Nanobody variants against fluoroacetyl-CoA thioesterase

The target is fluoroacetyl-CoA thioesterase from Actinomycetes: MHHRVTEADTAQALGSGEVPVLATPRLIAWLEAATVRAAAPYTGPGETTVGTAVRVRHLRATGVGGRVEVTARPPAGWSGRRLTFAVRAVDAAGRLVAEGEIERAVVDRRRFLEGDL

The starting nanobody, numbered sequentially like the target, is: EVQLVESGGGLVQPGGSLRLSCAASGVTSSSVLMGWFRQAPGKGREFVATHYSRNGESRTNYADSVKGRFTISRDNAGNSVYLQMNSLRAEDTAVYYCLFITESPTDSDKRIPYWGQGTQVTVSS

The two are predicted to dock like this:
């Protein structure tokens, strides 16, 4: 998935920092969106996935107008209904911007919304 | 012992068709999910198609790159999954792996994945 950094995506704009570079929480949202897509093949009727853990290092700043490509790959194995995705972000020069893991759980949508967890 | 065996791979010209099969042995219950993934040289394994079936309800998912060209199906017993691949392109060249997910007999919240050994598909003129 490709993203271009806008002024609204900056730490300054989001209040997560004082400089006009890509905010860590916005980058995490982009990585998590990639995991939503990567998890979809493992769900059935009435099921969805919910994020349960984020373990990501934001290693390089990206300015406004910079481009970031995010990827998510599931590991070969998983535990029960929990899927762990290896995630990465790279810039237009191919430099590593972020890496880590995001966990998602497969849940029944109705049970989850009703608070039956 | 659970074993998954893929077959039906081979060499085919662009625009051609192949039908992949994956047969499970050592499984006495129906899977909840069966599917196909592929890995091209130098790339990570990627999703191709899945078929979910549980309690009389089913759902299929396809990668955008194969929609309209590939069709996943299964037998009624749930021991075999198939991939009909039409209008094949060079970009479809990969090793294709089947995936079989069962529910644990003692814990329906625990799902157990099984992977096949893979079958080669080569699309070349």
């Amino acid at each position: 998935m490709h993203h271009r950094v806008t002024e609204a995506d900056t730490a300054q704009a989001l209040g997560s920092g004082e400089v006009p570079v890509l905010a860590t929480p916005r980058l995490i949202a982009w990585l998590e969106a990639a995991t939503v897509r990567a998890a979809a093949p493992y769900t059935g009727p009435g099921e969805t996935t919910v994020g349960t853990a984020v373990r990501v290092r934001h290693l390089r700043a990206t300015g406004v107008g910079g481009r970031v490509e995010v990827t998510a790959r599931p590991p070969a194995g998983w535990s029960g209904r929990r899927l762990t995705f290896a995630v990465r972000a790279v810039d237009a020069a191919g430099r590593l911007v972020a890496e880590g893991e995001i966990e998602r759980a497969v849940v029944d949508r109705r049970r989850f919304l009703e608070g039956d967890l | 012992e659970v074993q998954l065996v893929e077959s039906g791979g081979g060499l085919v010209q662009p625009g051609g068709s192949l039908r992949l099969s994956c047969a499970a042995s050592g499984v006495t219950s129906s899977s909840v999910l069966m599917g196909w993934f592929r890995q091209a040289p130098g790339k990570g394994r990627e999703f191709v198609a899945t078929h979910y079936s549980r309690n009389g309800e089913s759902r299929t998912n396809y990668a955008d790159s194969v929609k309209g060209r590939f069709t996943i199906s299964r037998d009624n017993a749930g021991n075999s999954v198939y991939l009909q691949m039409n209008s094949l392109r060079a970009e479809d060249t990969a090793v294709y792996y089947c995936l079989f997910i069962t529910e644990s007999p003692t814990d329906s919240d625990k799902r157990i994945p099984y992977w096949g050994q893979g079958t080669q598909v080569t699309v070349s003129s």

All structures and outcomes described here are computed predictions that have not been verified by measurement.

As a result of T50Y in the nanobody's CDR2, predicted affinity decreases sharply. T50 lies against the target's helical P41 and hydrogen-bonds to its backbone. Tyrosine is probably too bulky for this space, although the variant yields no reliable binding arrangement in which to check.

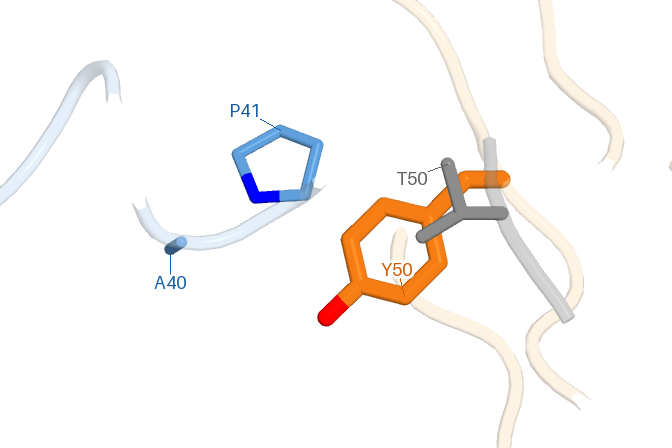
T50Y near target A40 and P41, with the old side chain gray, the new one orange and target residues blue. These views use one predicted model apiece and draw its polar contacts as dashes; the text counts only contacts that most of the models share.

The effect of T50D with the CDR3 replacements I101E, S108R and R111E on predicted binding is strongly negative. In the current lead, I101 touches target W78, the S108 backbone hydrogen-bonds to target R81, and R111 pairs with target E47. The variant cannot be placed with confidence. Acids facing W78 and E47 are plausible liabilities, but no replacement is tested alone.

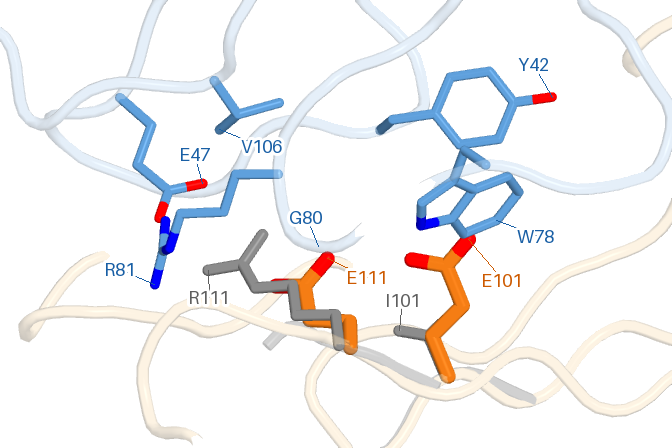
R111E and I101E laid onto the earlier design's pose, near target E47, W78 and R81.

Benchmarked against the current lead, the I101S variant ranks lower for predicted binding. Serine still touches target W78, but its small, polar side chain presumably covers the indole ring less well. In CDR2, Y52 also loses its hydrogen bond to target E47, which pairs with the nanobody's R54 instead.

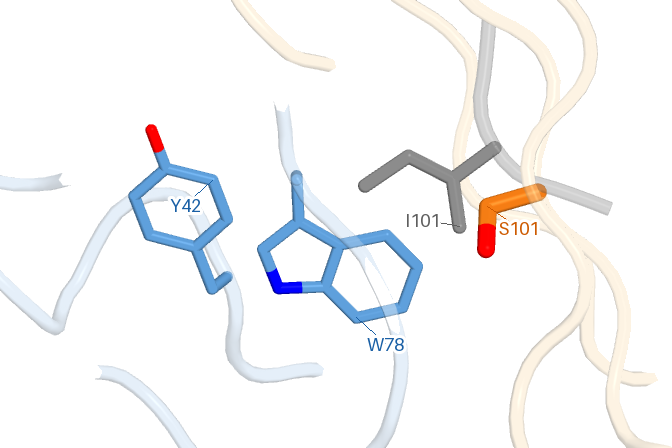
I101S near target Y42 and W78.

With L33Y in CDR1, modelled affinity falls. Leucine rests on target Y42, whereas tyrosine also reaches P41 and W78 and hydrogen-bonds to the P41 backbone. These gains may come at the expense of the wider fit, since the nanobody loses the Y52 hydrogen bond to target E47 and the D109 salt bridge to target R81.

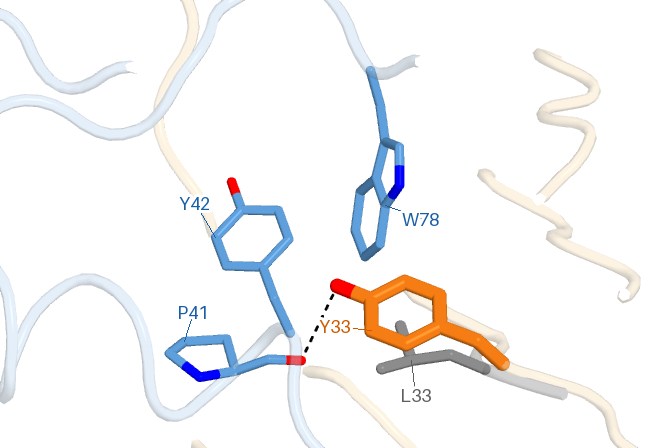
L33Y near target P41, Y42 and W78.

The effect of E57L in CDR2 on predicted binding is positive. Both side chains lie against P45 in a target loop, but leucine likely suits the nonpolar proline ring better than a charged glutamate does. This variant becomes the current lead.

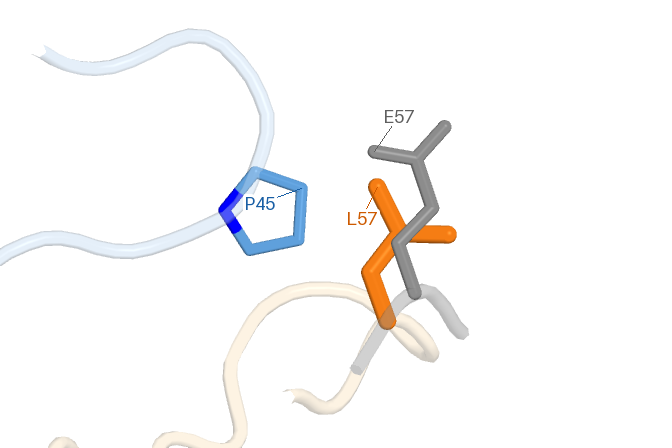
E57L beside target P45.

Compared with that lead, the variant carrying S58T in CDR2 and I112T in CDR3 ranks higher for computed binding. Position 58 only grazes target P45 before and after, and position 112 has no persistent contact, so the contacts do not explain the gain. Both replacements are carried forward.

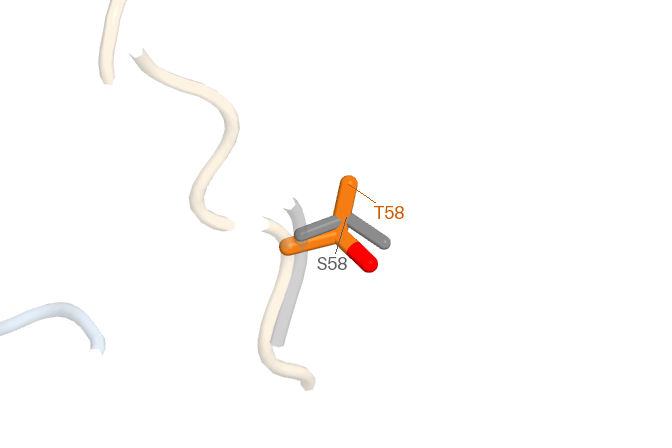
S58T, with no target residue close enough to be drawn.

As a result of D109F in CDR3, expected affinity decreases. Phenylalanine lies against target R81 but cannot form the salt bridge that aspartate makes, which suggests that charge matters here. The framework residue W115 also loses contact with target A76.

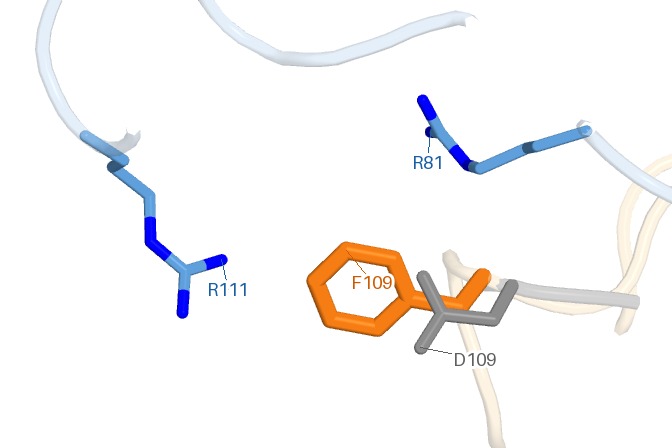
D109F near target R81 and R111.

Together, S108E and P113I in CDR3 have a negative effect on modelled binding. E108 retains the backbone hydrogen bond to target R81 and adds a salt bridge to the target's R111, while isoleucine touches target W78 as proline does. The contacts offer no clear reason for the decline.

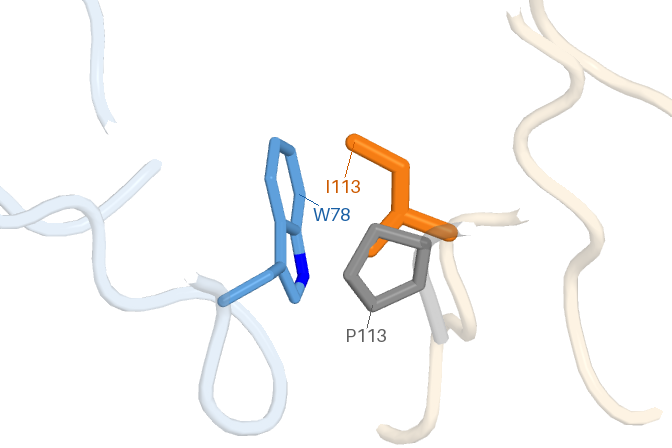
P113I beside target W78.

Set against the current lead, the variant with S31I, V32I, I101V and P113M ranks higher for predicted binding. The CDR1 positions 31 and 32 make no lasting target contact, and V101 preserves nonpolar contact with target W78. Methionine at 113 extends beyond W78 to target Y42 and G77, and D109 gains a backbone-to-backbone hydrogen bond with target R81. Broader packing may contribute, although this comparison cannot apportion credit. All four replacements enter the current lead.

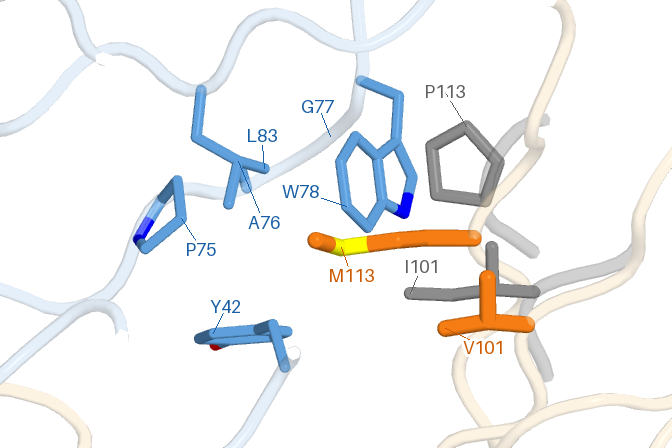
P113M and I101V near target Y42, G77 and W78.

Following Y52I, R54A, L57M and R111N, predicted affinity drops steeply. M57 still meets target P45, and A54 removes a positive charge near target R81. However, I52 loses the tyrosine's hydrogen bond to target E47, and N111 loses the arginine's salt bridge to the same residue. The nanobody's E103 and D109 also cease to pair with R81. Weakening both polar anchors probably outweighs any relief of repulsion.

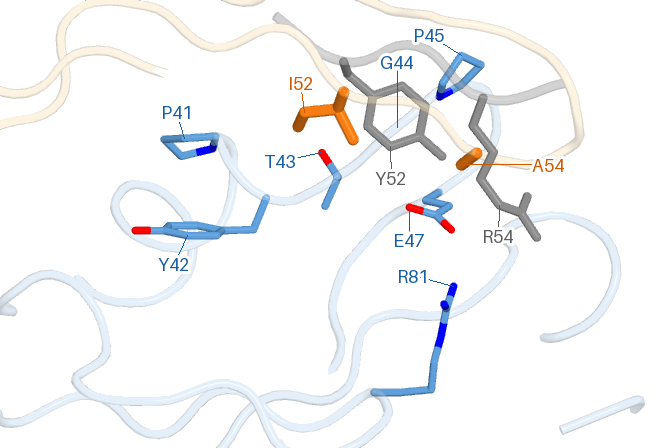
Y52I and R54A near target residues P41 to P45, E47 and R81.

The effect of Y52S alone on computed binding is negative. Tyrosine spans target T43, G44 and P45 and hydrogen-bonds to E47, whereas serine offers only a hydrogen bond to the T43 backbone. The nanobody's R54 gains contacts with P45 and E47, apparently without making up for the missing ring.

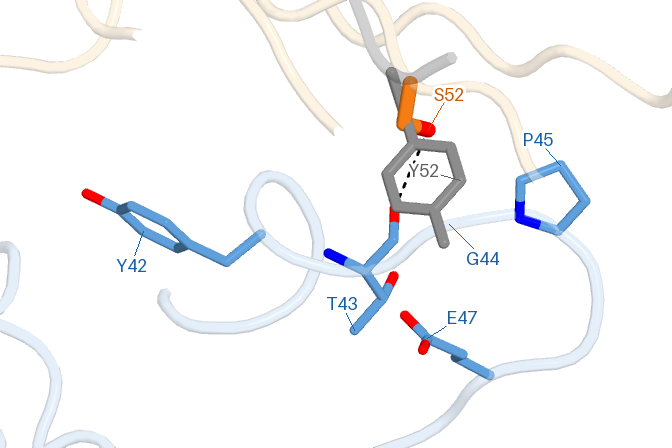
Y52S near target T43, G44, P45 and E47.

Relative to the current lead, the variant combining L33M, Y52R, T58E and T112A ranks lower for predicted binding. M33 stays on target Y42, and positions 58 and 112 remain peripheral. R52 forms a salt bridge with target E47 and a hydrogen bond to the Y42 backbone, but does not reach P45. That loss, and the loss of the S108 backbone bond to target R81, may offset the new polar contacts.

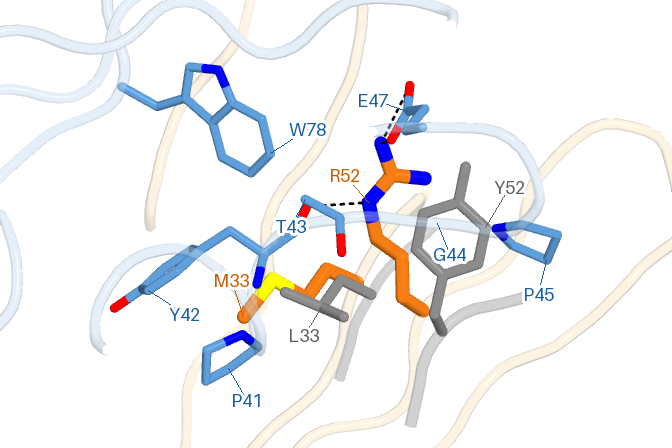
Y52R and L33M near target Y42, P45 and E47.

As a result of T50P, L57N, S108P and D109S, modelled affinity decreases greatly. P50 touches target P41 without the threonine's hydrogen bond, and N57 sets a polar group against target P45. P108, which has no backbone amide hydrogen, loses the bond to target R81. S109 retains neither of the aspartate's polar bonds to R81, and the E103 salt bridge disappears too. Any of these losses could contribute.

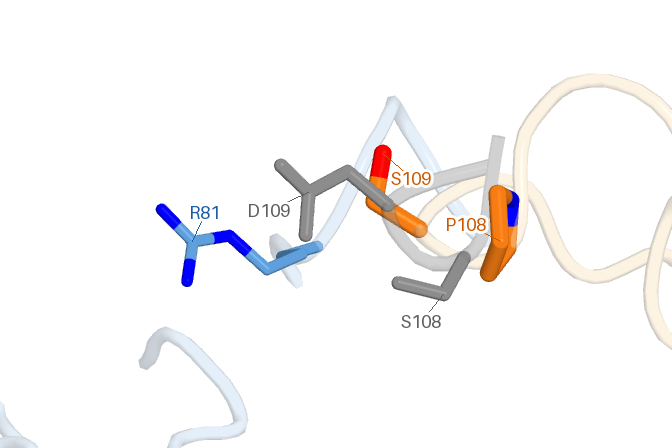
D109S and S108P near target R81.

The joint effect of R59E, L99M, D109F and K110S on predicted binding is negative. M99 rests more firmly on target Y42, S110 stays marginal, and F109 spreads over target E47, R81 and V106 to D108. Yet E59 in CDR2 loses the arginine's hydrogen bond to target T43, and positions 103 and 109 lose their salt bridges to R81, although the nanobody's D107 forms one. As with D109F alone, aromatic packing seems a poor substitute for the acid.

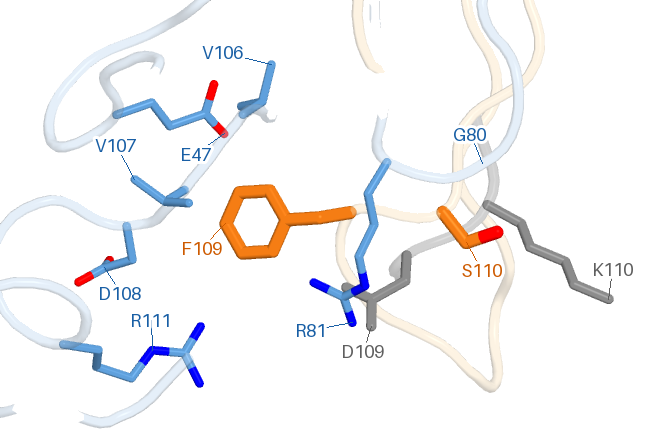
D109F and K110S near target E47, G80, R81 and V106.

Benchmarked against the current lead, the variant with T50I, Y52K, L57K and K110L ranks far lower for expected binding. I50 cannot supply the hydroxyl bond to target P41, and K52 bonds to the backbone of target A40 and T43 while giving up P45 and E47. K57 returns a charge to the position facing P45, and L110 makes no persistent contact. The CDR2 changes are the likelier causes, though their effects cannot be separated.

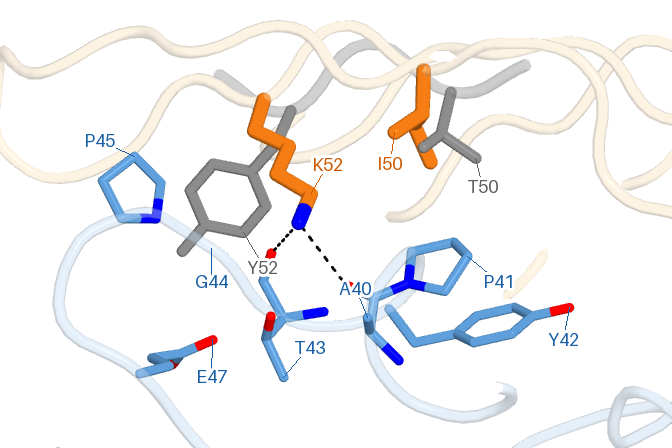
Y52K and T50I near target residues A40 to P45 and E47.

With M113L, predicted affinity decreases. Leucine keeps contact with target G77 and W78 but loses Y42. This isolated change suggests that the longer, unbranched methionine is useful because it reaches both aromatic residues.

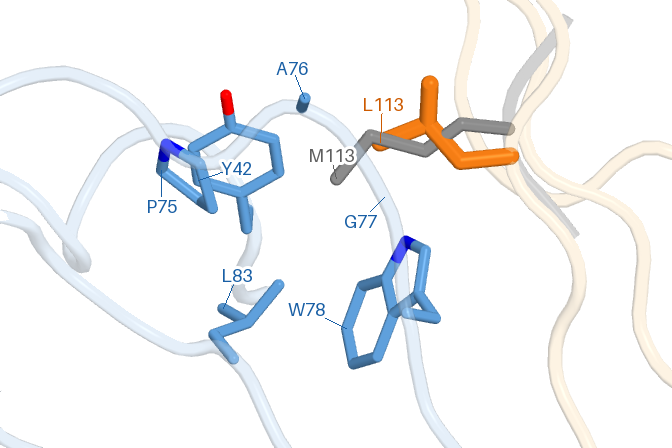
M113L near target Y42, G77 and W78.

The best design overall carries S31I, V32I, E57L, S58T, I101V, I112T and P113M. It is predicted to bind far better than the starting nanobody, and its interface is modelled with confidence.

Its sequence is: EVQLVESGGGLVQPGGSLRLSCAASGVTSSIILMGWFRQAPGKGREFVATHYSRNGLTRTNYADSVKGRFTISRDNAGNSVYLQMNSLRAEDTAVYYCLFVTESPTDSDKRTMYWGQGTQVTVSS

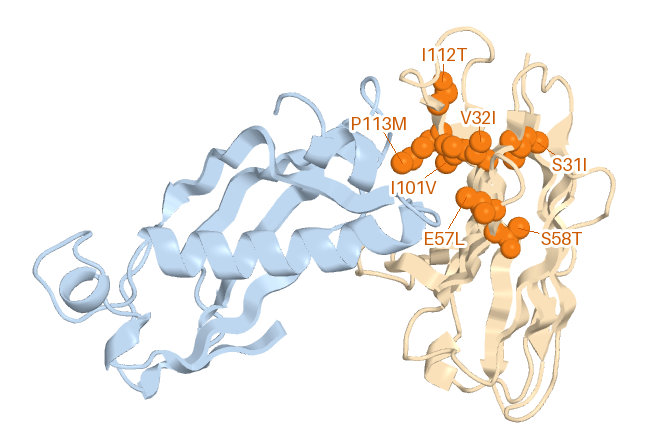
The final complex, with the target pale blue, the nanobody pale orange and side chains that differ from the start as orange spheres.

For this target, the predictions favor a binder that covers P41, Y42, P45 and W78 with well-fitted, largely nonpolar side chains while keeping polar partners for E47 and R81. In CDR2, this means a small hydrogen-bonding threonine at 50, a tyrosine at 52 that spans the loop and reaches E47, and leucine at 57 against P45. Around target Y42 and W78, it means leucine at 33, valine or isoleucine at 101, and methionine at 113, supported by the framework's F37 on Y42 and F47 on P41.

The favored design also keeps the acids at 103 and 109 and the backbone of 108 on target R81, with the nanobody's R59 bonded to T43 and its R111 paired with E47, although only 109 among these is tested alone. The predictions disfavor tyrosine at 33 or 50, serine at 52 or 101, glutamate at 57, leucine at 113, and added packing that costs the salt bridge at 109.